Client: The target is a DUF6503 family protein from Bacteroidota.

Target sequence: MMQKLLDPGLNYEYLGEASFNEREYHTIKITFNQIGDKPTDIYQIYLNKETLLVDRFLFTVADKGVMDTPLLMEIKYEEIEGKLIPSHRRYKKSSWDANVIDAPWIEVKWSDIRFNNDLTIEDLEKSQ

Starting minibinder: MKISPRMRRILRALRRALEQARRSFPGFRPKRSGSGDSDDADFYDRFYGRFFRRVAERLAVFLAALDR

Structure prediction before any mutation:
């Protein structure tokens, strides 16, 4: 094959609908074109049909050798100053059906979230 | 290549969701807590900074190509 279809560097596969905790999702698998022998990451995205946010996804961490079983990330959003911020996230090992192992979640919570409304794009690039 | 109108709507919704993740970048670094806070900068950059931004950009190009 001389060229990938559309040559985007990414592959999208719709896996259908899924239900978790009485919420309905579109499920989209995203993979990358492999170059050489390095494994590439696999993402399985759950798009919430009601909120239209990604609040769950399965992922591998290829550069750390986490490929045989994915991790499930769960995300809670908080509205702050008109923006939806993923202020609470948690993850742990899971199957590709999003069945998590019996272990504590690894959690991250952001607090004291602020935006400077007077900043320019250049100012924001400097602070990062 | 043409895709169904339904699939086009789903991919547009996914693009918007990923763009929202990109825009969630705060102006100052938030205070972090929890068992995973040491890895958070890597996860944030990997998923909300560079990866999801790239996927949204690629979806925009892909969807624009379908209109031609």
């Amino acid at each position: 094959m001389m060229q990938k279809l559309l040559d985007p560097g990414l592959n999208y596969e719709y896996l259908g609908e899924a239900s978790f905790n009485e919420r309905e999702y579109h499920t989209i698998k995203i993979t990358f074109n492999q170059i050489g022998d390095k494994p590439t990451d696999i993402y399985q995205i759950y798009l919430n049909k009601e909120t239209l946010l990604v609040d769950r996804f399965l992922f591998t961490v290829a550069d750390k050798g986490v490929m045989d079983t994915p991790l499930l990330m769960e995300i809670k959003y908080e509205e702050i100053e008109g923006k939806l911020i993923p202020s609470h996230r948690r993850y742990k090992k899971s199957s590709w059906d999003a069945n998590v192992i019996d272990a504590p979640w690894i959690e991250v919570k952001w607090s004291d979230i602020r935006f400077n409304n007077d900043l320019t794009i250049e100012d924001l690039e400097k602070s990062q | 290549m043409k895709i169904s109108p339904r699939m086009r709507r789903i991919l547009r919704a996914l693009r918007r969701a990923l763009e929202q993740a990109r825009r969630s970048f705060p102006g100052f670094r938030p205070k972090r807590s929890g068992s995973g806070d040491s890895d958070d900068a890597d996860f944030y950059d990997r998923f909300y900074g560079r990866f999801f931004r790239r996927v949204a950009e690629r979806l925009a190009v892909f969807l624009a190509a379908l209109d031609r």

Consultant: Every structure and outcome here reflects how a prediction model sees the interface, not a laboratory measurement.

Client: What happens when binder serine 24 changes to asparagine?

Consultant: It ranks about level, so the starting design remains the current lead. Ser24, in the first helix, rests against target Ile85 and Pro86. Asn24 instead meets target Lys83 and hydrogen bonds to the Leu84 backbone, while binder Pro26 loses target Phe115, apparently an even trade.

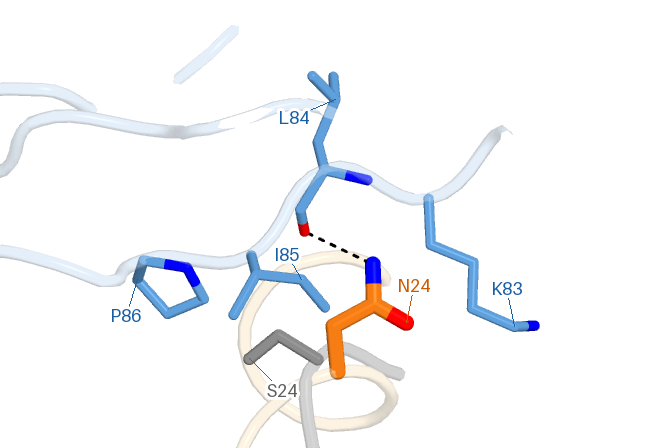
Serine 24 to asparagine, with the old side chain gray, the new one orange, and target Lys83 through Pro86 blue. Each close-up shows one of several predicted models, with close polar atoms joined by dashes; the discussion ignores those that don't recur across predictions.

Client: And phenylalanine 25 to leucine with phenylalanine 43 to isoleucine?

Consultant: The pair ranks far worse and is dropped. Neither the loop's Phe25 nor the second helix's Phe43 has a consistent target partner in the current lead, and the variant cannot be placed reliably, so contacts don't explain the loss.

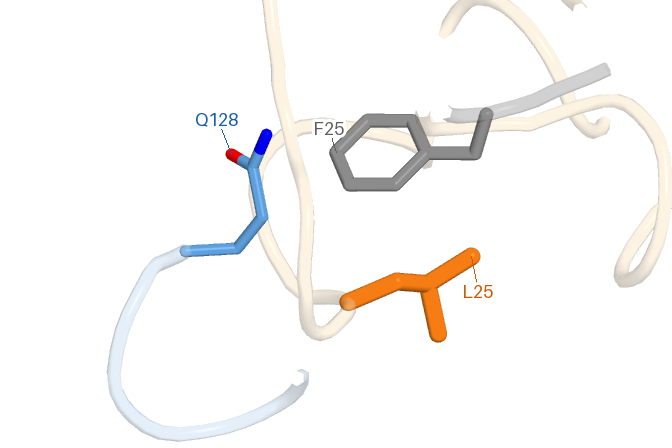
Phenylalanine 25 to leucine, overlaid on the earlier pose near target Gln128.

Client: What about aspartate 40 to serine with leucine 59 to arginine?

Consultant: This ranks far worse too. In the second helix, Asp40 has no regular partner, but Leu59 lies against target Tyr12. A charge may spoil that hydrophobic contact, though this trial cannot separate the mutations.

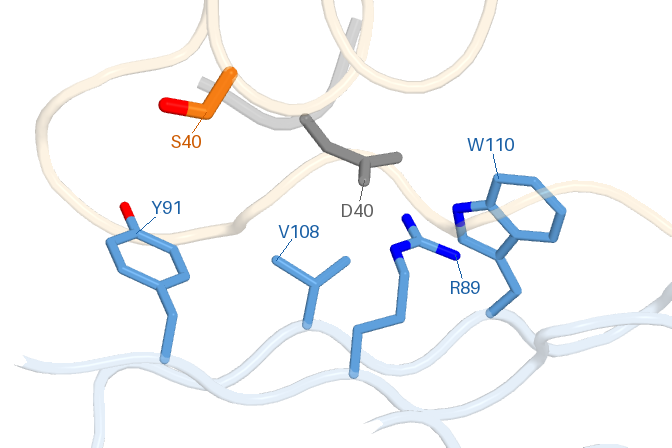
Aspartate 40 to serine, overlaid on the earlier pose near target Arg89, Tyr91, Val108 and Trp110.

Client: How does arginine 46 to lysine fare?

Consultant: The ranking hardly moves, and Arg46 stays. Both side chains are positive and neither steadily engages the target. Binder Gly36 and Phe52 lose their contacts with target Glu107 and Phe57, at little apparent cost.

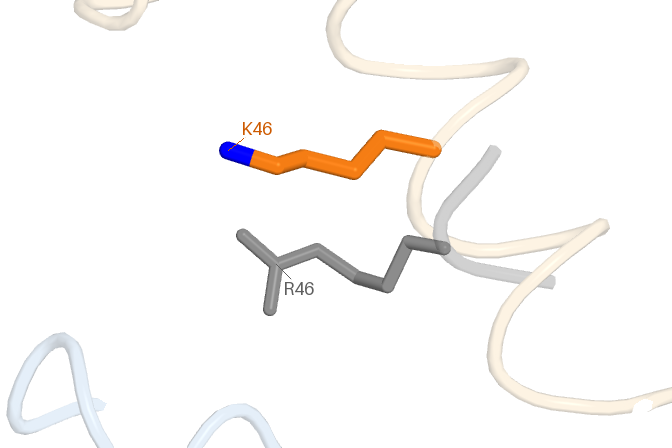
Arginine 46 to lysine, with the old binder overlaid on the new pose and no target residue close enough to draw.

Client: Phenylalanine 51 to aspartate?

Consultant: It ranks far worse, with no convincing placement on the target. Phe51, in the second helix, sits against target Tyr43. Aspartate probably fails because it replaces a broad nonpolar ring with a charge that is costly to bury.

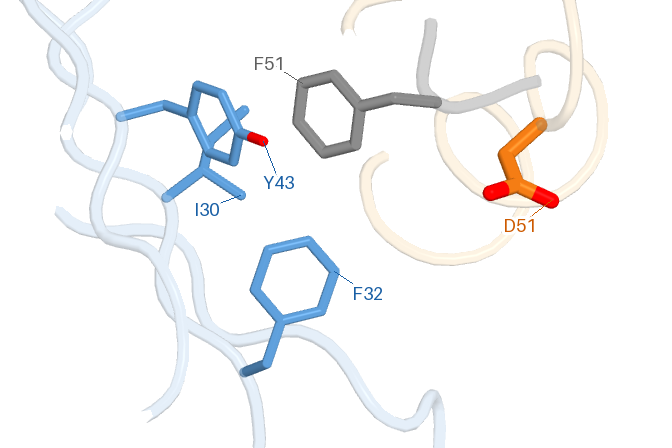
Phenylalanine 51 to aspartate, overlaid on the earlier pose near target Ile30, Phe32 and Tyr43.

Client: What does leucine 59 to alanine do?

Consultant: The design ranks far worse, so leucine stays. The new arrangement is uncertain, but a lone methyl group is probably too short to cover target Tyr12 as leucine does.

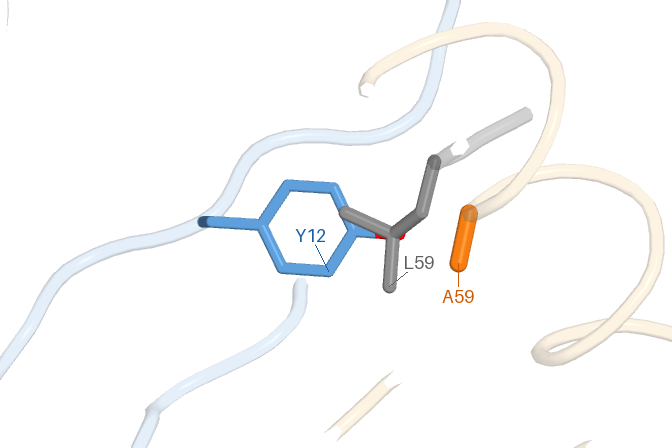
Leucine 59 to alanine beside target Tyr12.

Client: And methionine 7 to phenylalanine?

Consultant: This ranks better and becomes the current lead. Met7, in the first helix, touches only target Tyr14, whereas Phe7 also reaches Tyr12, Glu13 and Ile28. A flat, rigid ring seems to suit this tyrosine-rich surface. Elsewhere, the gains include a salt bridge from binder Arg50 to target Asp63, while binder Phe52 loses target Phe57.

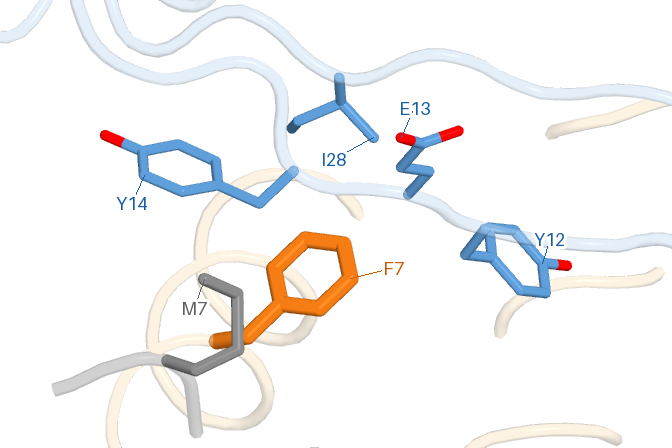
Methionine 7 to phenylalanine among target Tyr12, Glu13, Tyr14 and Ile28.

Client: What of phenylalanine 25 to methionine with phenylalanine 28 to alanine?

Consultant: Together they rank far worse. In the current lead, Phe25 leans on target Trp110, and Phe28 on target Phe115 and Asn116. Removing both rings may unseat this loop, though the variant's structure is too uncertain to tell.

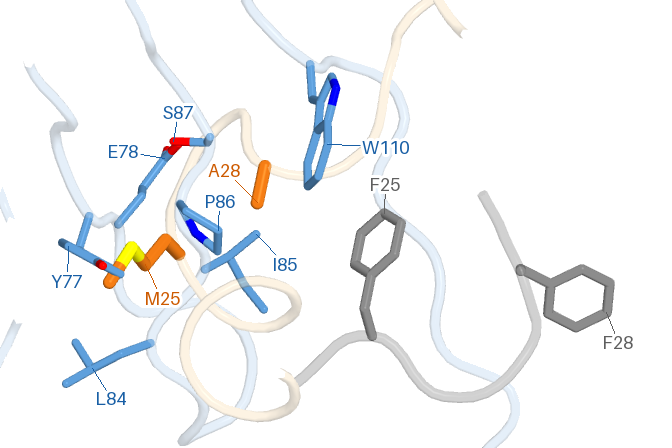
Phenylalanine 25 to methionine and phenylalanine 28 to alanine, overlaid on the earlier pose near target Tyr77, Pro86 and Trp110.

Client: Serine 24 to leucine?

Consultant: That ranks far worse. Ser24 now hydrogen bonds to the backbone of target Leu84 and touches Ile85. The tolerated asparagine also makes that bond, but leucine's side chain cannot, which suggests the position needs a compact polar group.

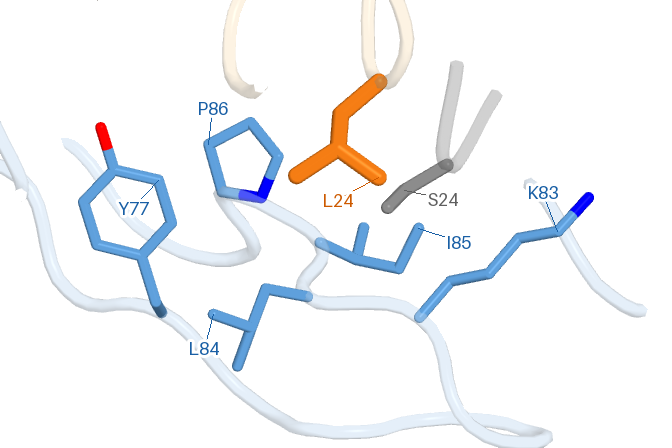
Serine 24 to leucine near target Tyr77 and Lys83 through Pro86.

Client: How about phenylalanine 28 to alanine with serine 35 to threonine?

Consultant: They rank much the same as the current lead, and neither is kept. Ala28 exchanges target Phe115 and Asn116 for Asn117, while Thr35 preserves serine's hydrogen bonds to the target's Glu107 backbone. The ring at 28 looks dispensable here, hinting that binder position 25 lies behind the earlier loop result.

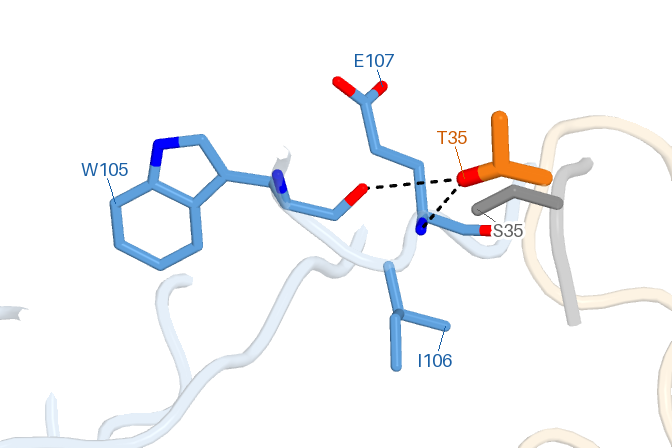
Serine 35 to threonine beside target Trp105, Ile106 and Glu107.

Client: Leucine 14 to glutamine with arginine 54 to histidine?

Consultant: This trial ranks far worse. Leu14 nestles against target Ile28 and Ile45, while Arg54 touches target Phe32 and forms a salt bridge with Asp41. Glutamine brings polarity to a greasy patch, and histidine is shorter than arginine and mostly neutral, so either could be responsible.

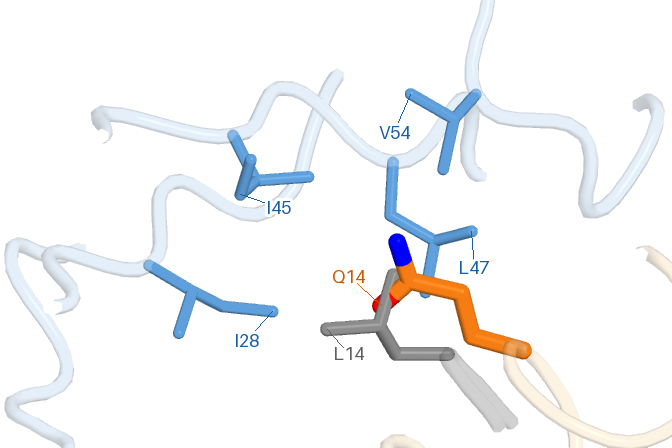
Leucine 14 to glutamine, overlaid on the earlier pose near target Ile28, Ile45, Leu47 and Val54.

Client: And isoleucine 10 to threonine with arginine 50 to glutamate?

Consultant: The result ranks far worse. Ile10 fits against target Tyr14, His26 and Ile28, and Arg50 pairs with target Asp41 and Asp63. Threonine offers less nonpolar surface, and glutamate would likely repel those aspartates. Their separate effects are unknown.

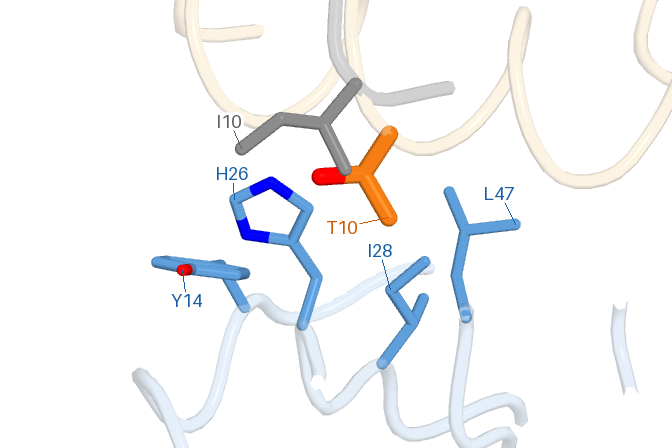
Isoleucine 10 to threonine, overlaid on the earlier pose near target Tyr14, His26, Ile28 and Leu47.

Client: What about leucine 59 to glutamate?

Consultant: It ranks far worse, and the binder has no dependable placement. Taken with alanine and the pair containing arginine, this suggests target Tyr12 needs a sizeable, uncharged partner here.

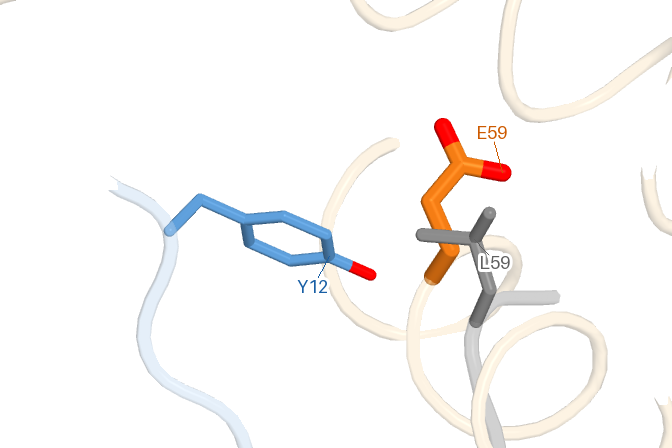
Leucine 59 to glutamate beside target Tyr12.

Client: Phenylalanine 47 to isoleucine with arginine 50 to lysine?

Consultant: The pair ranks better, and both join Phe7 in the current lead. Ile47 retains target Phe59 and Val61, while Lys50 keeps the bridge to target Asp63 but not Asp41. Binder Tyr44 gains contacts with target Phe59 and Ile106 and a hydrogen bond to Tyr91. The second helix may settle more snugly, though neither mutation can take sole credit.

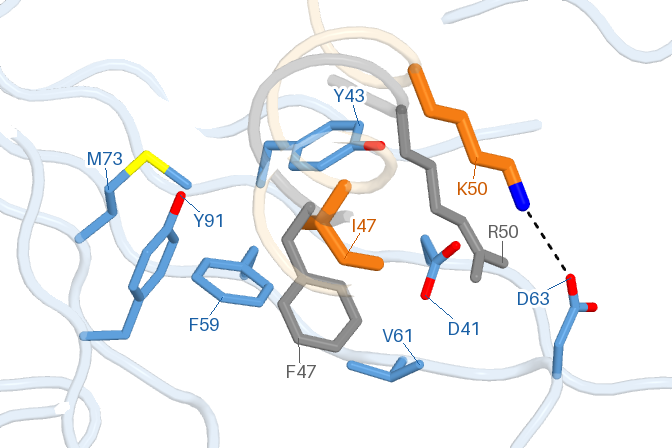
Phenylalanine 47 to isoleucine and arginine 50 to lysine near target Asp41, Phe59, Val61 and Asp63.

Client: How does phenylalanine 7 to threonine with isoleucine 10 to glycine do?

Consultant: It ranks far worse and is discarded. Both original side chains cover target Tyr14 and Ile28. Shrinking them probably exposes that patch, and glycine may also destabilize the helix.

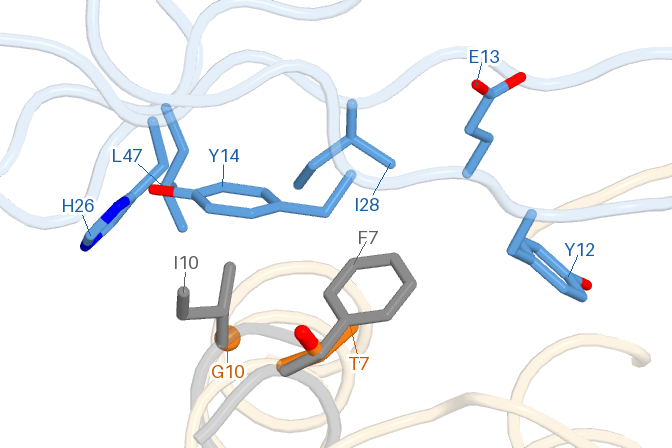
Phenylalanine 7 to threonine and isoleucine 10 to glycine, overlaid on the earlier pose near target Tyr12, Tyr14, His26 and Ile28.

Client: And tyrosine 44 to methionine with isoleucine 47 to glutamine?

Consultant: This ranks better, so the current lead takes both. Tyr44 touches target Phe59, Leu71, Tyr91 and Ile106. Met44 gives up the first two and the Tyr91 hydrogen bond, but adds target Met73, Arg89, Arg90, Glu107 and Val108. Gln47 still lies on target Phe59 and Val61, and binder Arg22, Phe25 and Pro26 gain contacts while Phe43 and Asp45 lose some. Flexible methionine may fit where a ring cannot, but its effect is not isolated.

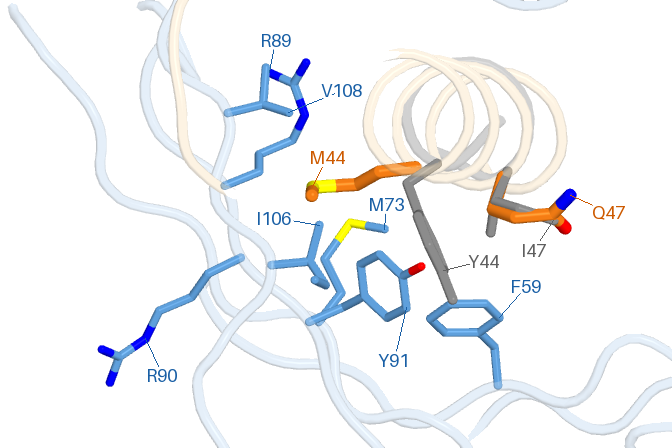
Tyrosine 44 to methionine and isoleucine 47 to glutamine near target Phe59, Met73, Arg89, Tyr91 and Val108.

Client: What about phenylalanine 62 to tyrosine?

Consultant: The ranking is essentially unchanged, so Phe62 stays. Tyr62 keeps target Tyr12 but loses Pro8, and binder Ala17, Arg22 and Phe25 shed contacts. The added hydroxyl seems to offer nothing.

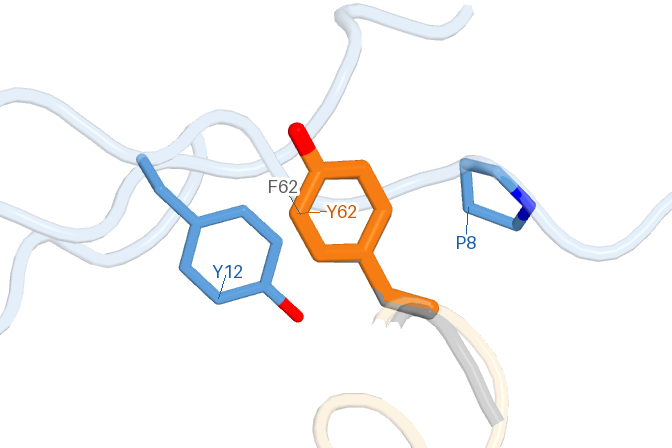
Phenylalanine 62 to tyrosine beside target Pro8 and Tyr12.

Client: Which design is best overall?

Consultant: The one carrying Phe7, Met44, Gln47 and Lys50. It ranks far better than the start, and its interface is predicted with confidence.

Final sequence: MKISPRFRRILRALRRALEQARRSFPGFRPKRSGSGDSDDADFMDRQYGKFFRRVAERLAVFLAALDR

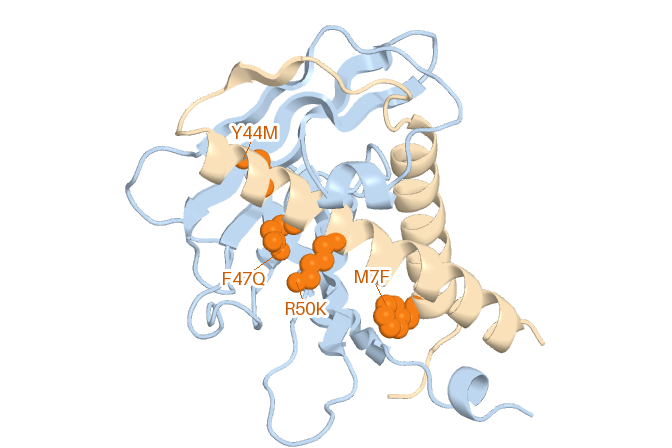
The final complex, with the target pale blue, the binder pale orange and side chains that differ from the start as orange spheres.

Client: So what does this target want from a binder?

Consultant: The predictions favor substantial hydrophobic side chains over the target's strands: an aromatic at binder position 7, aliphatics at 10 and 14 around target Ile28, phenylalanine at 51 against target Tyr43, and leucine at 59 against target Tyr12. Single mutations support 7, 51 and 59, while the evidence for 10 and 14 comes from pairs.

They also favor binder Met44 together with Gln47, and a small hydrogen bond donor at 24 facing the target's Leu84 backbone. More tentatively, they favor a ring at 25 and positive charges at 50 and 54 near target Asp41 and Asp63. Binder Lys31, Ser33 and Ser35 pair backbone to backbone with the target strand from Glu107 to Ser111 in both the starting and final models. The changes to avoid are those that shrink the hydrophobic anchors or make them polar, put leucine at 24, or point an acid toward the target's aspartates.